The starting design is a 63-residue minibinder modelled against a GrpB family protein from Bacteroidota.

Target sequence: MYFLKLQDTKPVYPETCITINSFIMSKSLNELTKEEIAQLFPVVLSPYDTRWPELFELEKCIILETLENTALRIEHFGSTAIPGLTAKDTIDLLIEIPEDESLHADIIEKMKPLGYEFMWQTDANPPYMVFAKGYNTAKKEQTYHIHMGPGNHSLWDRLYFRDYLRENPDHATAYETLKLQLAKQYEFDRVGYRIAKTEFVTRITAQAKAYYTT

Starting binder: MDNDNHRIEVVKHIVDGKETYTVTLYKLDDDGEIEREIKAIFAPDFEKMLGLMLSFSDLEDEF

Structure prediction before any mutation:
Amino acid sequence: MYFLKLQDTKPVYPETCITINSFIMSKSLNELTKEEIAQLFPVVLSPYDTRWPELFELEKCIILETLENTALRIEHFGSTAIPGLTAKDTIDLLIEIPEDESLHADIIEKMKPLGYEFMWQTDANPPYMVFAKGYNTAKKEQTYHIHMGPGNHSLWDRLYFRDYLRENPDHATAYETLKLQLAKQYEFDRVGYRIAKTEFVTRITAQAKAYYTT
Amino acid sequence: MDNDNHRIEVVKHIVDGKETYTVTLYKLDDDGEIEREIKAIFAPDFEKMLGLMLSFSDLEDEF
């Protein structure tokens, strides 16, 4: 029995007035230009917040209670894991699970009550899963990202970058200066911001990996 | 070698007079054409839809 998605691809004609953040929209999102959409989601960096490590530890405890022995390792990564570093206000968690992909459906269901949306499973081999929590635009909430996969994955190279910047303040300062410059240059171009950081992140991660594994 | 040729698409649906949404992340090829659908997520309201768009955009920035 068909439920009535009679016009699920039908264009929605304008006359919808949409107000979000500091931006008022007078038309539906399917009529917005790329530039108008970009105005909705500026690059925003926050000064280091001493609550970030505490938020991570609280979330780690909750996840351990939920996933139990399936969560083999839980690490704080990304810029919020580096003390003193300006960052997007998002807690990035890296979780090791067994390589057994048959566990993924159960994990996805267990993460839902914690407020996590399953975003995708990557094409990588082996694959890893990505989850997000806290993206509620009606009420500002803390955002969390989870990258979840097996331990024998390049995914974990993210910790070399973290550890190296924790131990080398000059590199952390250089990264902060770069991010502040790029956030201004790419304020309404989140893709450009991320791409422009890639050389620094790739180079420092390789340098860190060589340092820690020799 | 993060080659992030991606597109976020939002489709609005009217179901029983209620506006709902599907937010879809696509991988693009080098010509800017859709290579594959990565994920489509249902949003029951405008606020969830915006949150999904932002989360897709943010999740590619891991550092």

The binder's helix lies across target Phe41, Met119, Trp120 and Tyr135, while its third strand runs beside target residues 117 to 123. Its acidic C-terminal end meets a basic patch that includes target Lys88, Arg190 and Lys197. All structures, and all effects of edits on binding, are computed rather than measured.

The first round changes binder aspartate 4 to glutamate, which seems not to matter for predicted binding. This loop position keeps its negative charge, and neither side chain makes lasting contact with the target. The starting design remains the current lead.

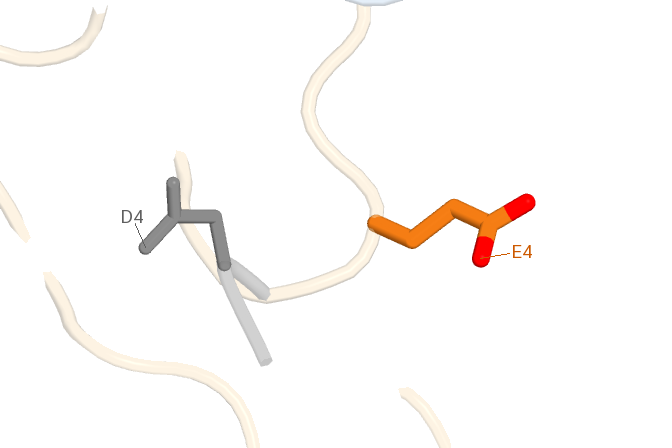
Aspartate 4 (gray) to glutamate (orange), with the old binder laid onto the new pose and no target residue (blue in other close-ups) near enough to draw. In every panel, a dashed line is a polar contact in that particular model; only those that persist from model to model count as bonds in the text.

Changing lysine 39 to serine renders the binder far more potent in the prediction. In the third strand, the lysine rests against target Phe118 and Met119. The serine instead hydrogen bonds to the Met119 backbone, and the binder repositions. A short polar side chain plausibly suits this close approach to the target's main chain. The variant becomes the current lead.

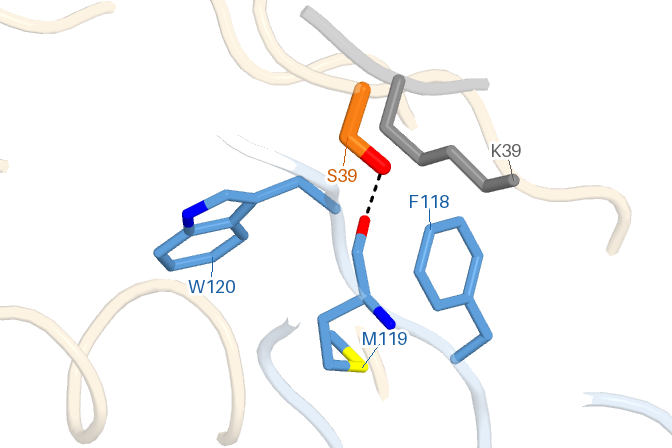
Lysine 39 to serine, with target Phe118, Met119 and Trp120.

With the edit of arginine 36 to proline, predicted binding deteriorates. The arginine, also in the third strand, forms a salt bridge with target Asp123, whereas proline finds no stable partner and the binder moves. Both the lost charge pair and proline's poor fit to strand geometry may contribute. Arg36 stays.

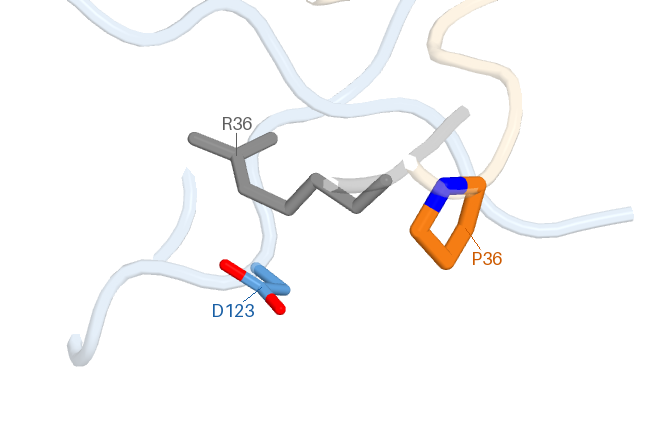
Arginine 36 to proline, with target Asp123.

The next round, phenylalanine 46 to valine, gives a binder expected to be on par with the current lead. Although this helix position touches the target in the starting design, it has no persistent contact in either the lead or the variant. The binder resettles, bringing Ser39 against target Trp120 and giving Asp58 a backbone hydrogen bond to target Lys88, without evident benefit. The edit is not kept.

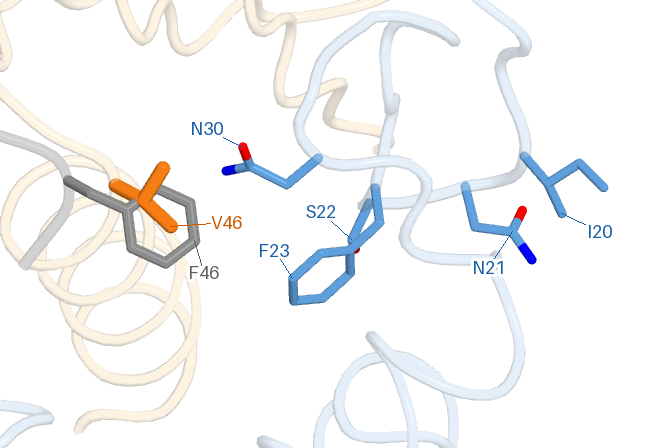
Phenylalanine 46 to valine, with target Ile20, Asn21, Ser22, Phe23 and Asn30.

Changing aspartate 29 to asparagine appears to make no difference to computed binding. The binder's placement varies, but neither the charged nor the neutral loop residue engages the target, and the lead stands.

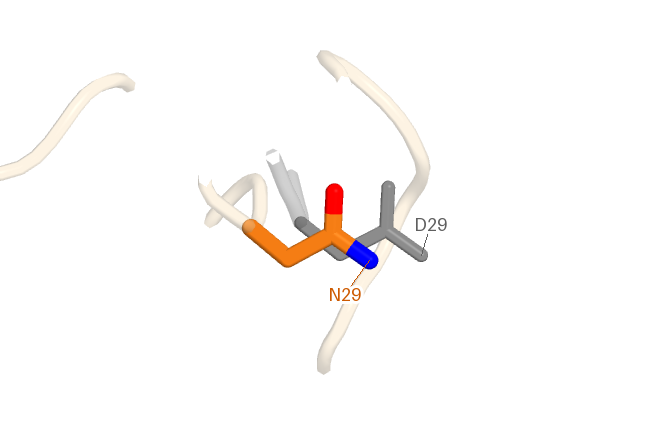
Aspartate 29 to asparagine, with no target residue close enough to show.

Editing isoleucine 14 to alanine leaves the binder neither more nor less potent in the model. Despite some movement of the binder, this first-strand position lacks a consistent partner before and after, so its bulk seems dispensable. The lead retains isoleucine.

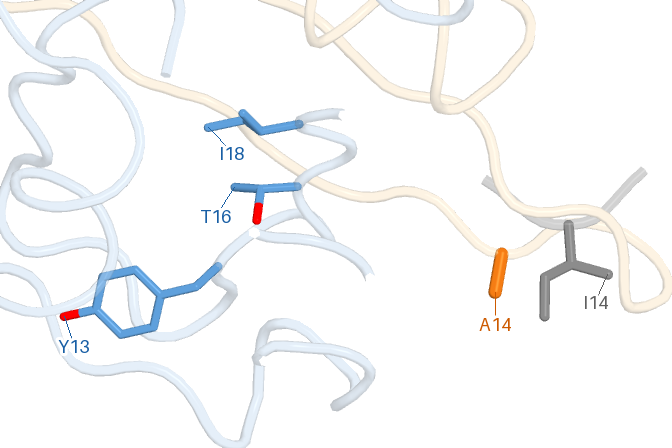
Isoleucine 14 to alanine, with target Tyr13, Thr16 and Ile18.

For leucine 54 to glutamine, predicted binding holds steady. Both helix residues lie against target Phe41 and Tyr135, suggesting that glutamine's methylene groups can stand in for leucine. In the adjusted pose, binder Asn3 gains a backbone hydrogen bond to target Arg194, and binder Ile14 and Phe46 reach target Val12 and Ile18, respectively. These additions bring no clear advantage, and the edit is set aside.

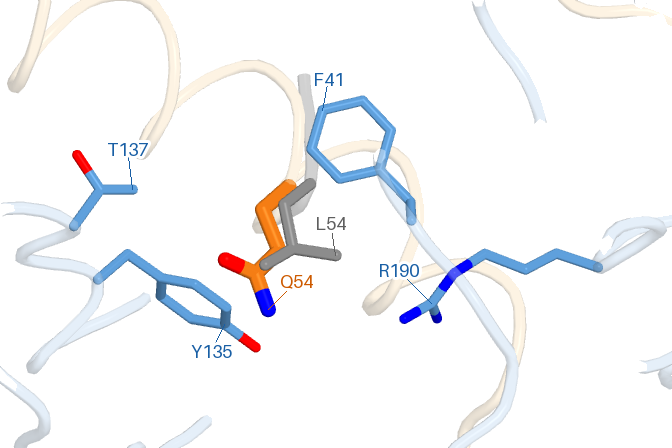
Leucine 54 to glutamine, with target Phe41, Tyr135, Thr137 and Arg190.

The round changing isoleucine 14 to methionine yields a binder predicted to roughly match the current lead. The binder sits differently, yet the longer, flexible side chain finds no more purchase on the target than isoleucine or alanine does. The lead is unchanged.

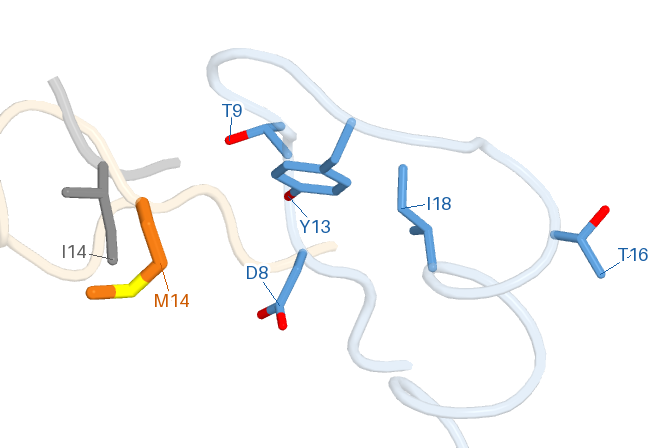
Isoleucine 14 to methionine, with target Asp8, Thr9, Tyr13, Thr16 and Ile18.

Changing tyrosine 21 to leucine seems to hurt predicted binding severely. Neither residue at this second-strand position keeps hold of the target, so direct contacts do not explain the result. As the binder moves, however, its Ile41 leaves target Glu117 and its Glu62 loses a hydrogen bond to target His147. The tyrosine may support the fold that presents these residues, and it is retained.

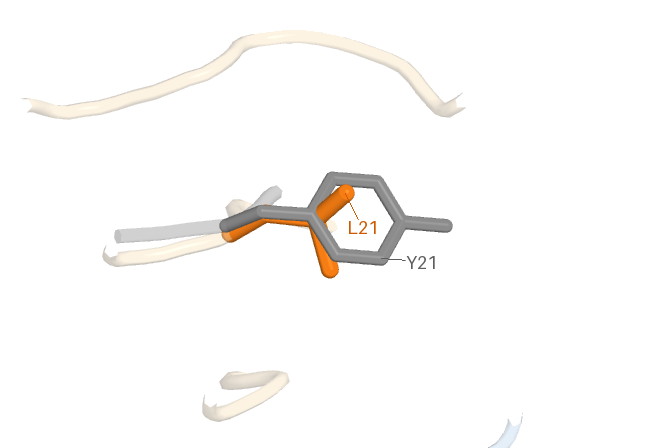
Tyrosine 21 to leucine, with the old binder laid onto the new pose and no target residue near enough to draw.

Editing serine 55 to alanine makes the binder more potent in the model. Both residues sit against target Tyr135, although the overall pose changes. Alanine favors helix formation and offers the aromatic ring a nonpolar surface, either of which could explain the gain. Ala55 joins Ser39 in the current lead.

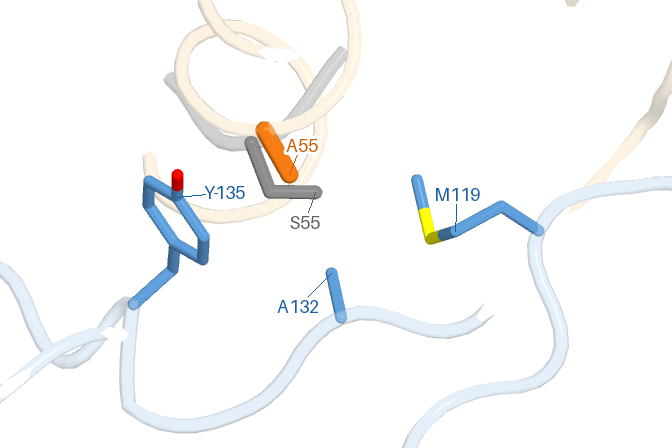
Serine 55 to alanine, with target Met119, Ala132 and Tyr135.

With valine 10 to alanine, computed binding improves. In the first strand, the valine pairs through backbone hydrogen bonds with target Lys5 and Leu6 and leans on target Ile18. The alanine only grazes target Lys5 and Gln7, while binder Phe63 gains contact with target Phe161. The local losses do not explain an improvement, though the distant aromatic contact may contribute. The edit is carried forward.

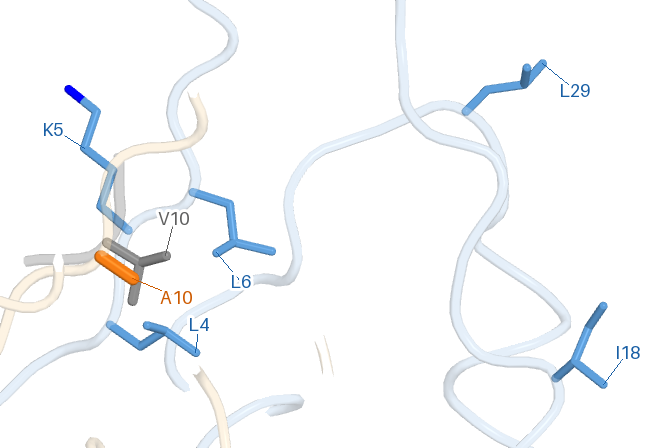
Valine 10 to alanine, with target Leu4, Lys5, Leu6, Ile18 and Leu29.

Changing glutamate 9 to tryptophan produces a binder expected to be looser than the current lead. The first-strand glutamate just brushes target Lys5, whereas tryptophan lies against both Phe3 and Lys5 of the target in an altered pose. Accommodating the large ring, or losing a negative charge near the lysine, may cost more than the added contact returns. The edit is dropped.

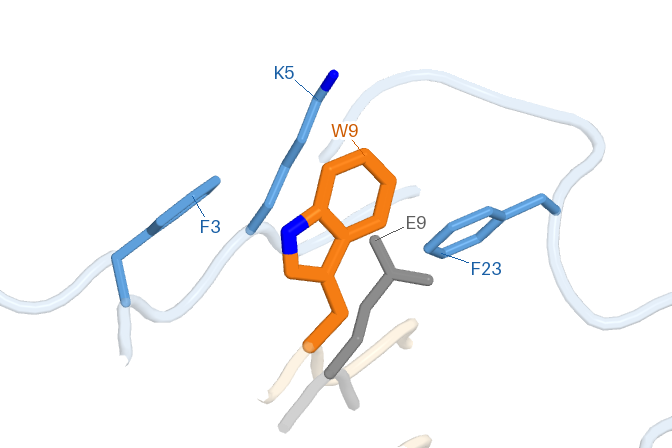
Glutamate 9 to tryptophan, with target Phe3, Lys5 and Phe23.

The edit of leucine 59 to phenylalanine appears to weaken modelled binding. From the helix, leucine nestles among target Met119, Trp120, Val130 and His145. Phenylalanine keeps these neighbors and adds target Phe131, Ala132 and His147, while the binder moves and its Glu9 settles against target Lys5. The ring may crowd a site that leucine already fills well, and the lead keeps Leu59.

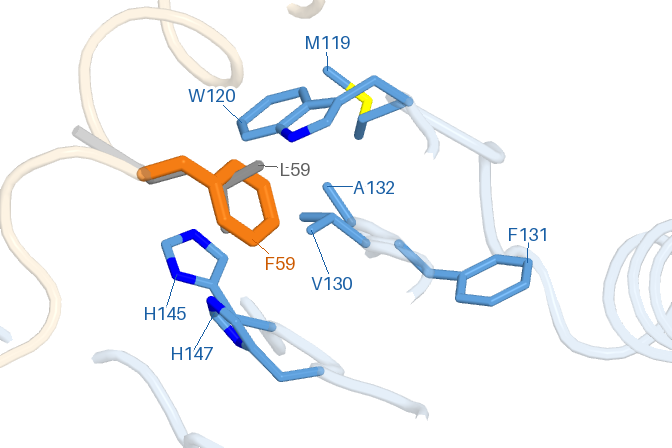
Leucine 59 to phenylalanine, with target Met119, Trp120, Val130, Phe131, Ala132, His145 and His147.

Changing arginine 36 to lysine leaves predicted potency about the same. The salt bridge to target Asp123 survives a change in pose. Taken with the proline variant, this suggests that either positive, strand-compatible residue serves here. The lead retains arginine.

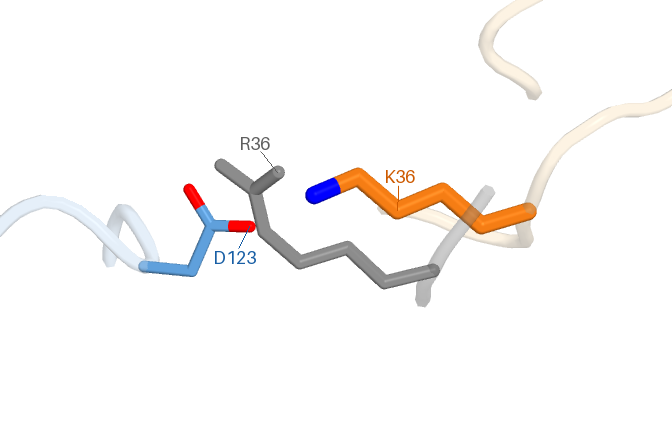
Arginine 36 to lysine, with target Asp123.

For phenylalanine 56 to alanine, predicted binding deteriorates sharply. The ring extends from the helix onto target Met119 and Trp120, which alanine scarcely reaches. The repositioned binder gains a salt bridge from Lys27 to target Asp123 and contact between Asp61 and target Arg194, but these apparently cannot replace the lost hydrophobic packing. The edit is discarded.

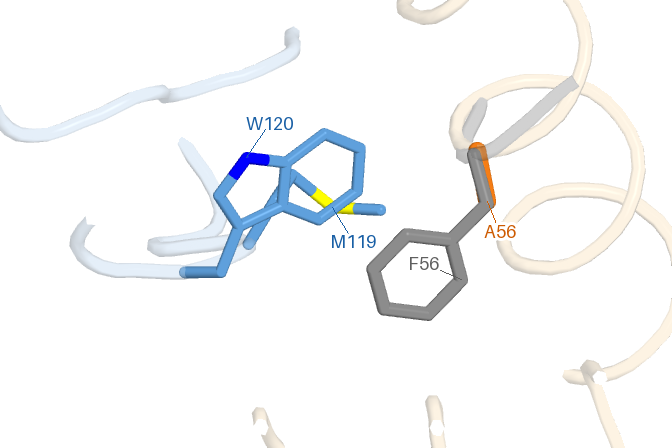
Phenylalanine 56 to alanine, with target Met119 and Trp120.

The best design of the series combines lysine 39 to serine, serine 55 to alanine and valine 10 to alanine. It is predicted to bind far better than the start, and its interface is modelled with confidence.

Final binder: MDNDNHRIEAVKHIVDGKETYTVTLYKLDDDGEIEREISAIFAPDFEKMLGLMLAFSDLEDEF

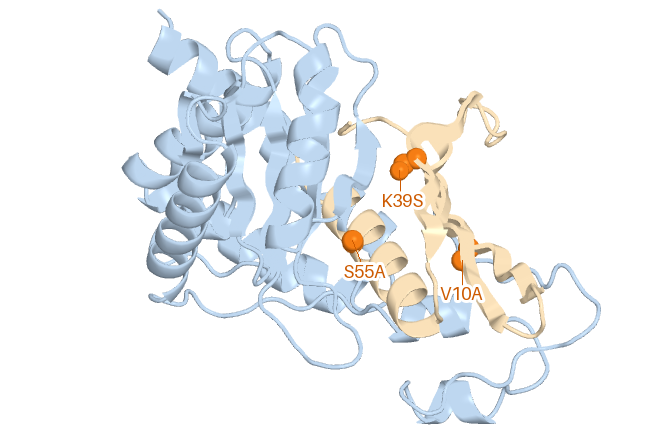
The final complex, with the target in pale blue, the binder in pale orange and the side chains that differ from the start as orange spheres.

Against this target, the predictions favor a binder that covers target Met119 and Trp120 with well-fitted hydrophobic side chains, notably an aromatic ring at binder position 56 and leucine at 59. On the third strand, they prefer a small hydrogen-bonding residue at 39 for the target's Met119 backbone, and a positive residue at 36 opposite target Asp123. Alanine is favored over serine at 55, beside target Tyr135, and over valine at 10, for less clear reasons. Binder Asp58 and Asp61 pair with the target's basic patch, and binder Phe63 lies against target Phe161, although no edit tests these positions.

The substitutions tried at binder positions 4, 14, 29, 46 and 54 have little predicted effect. The predictions argue against proline at 36, large rings at 9 or 59, and removing the ring from either Phe56 or Tyr21, even though the latter has no lasting contact with the target.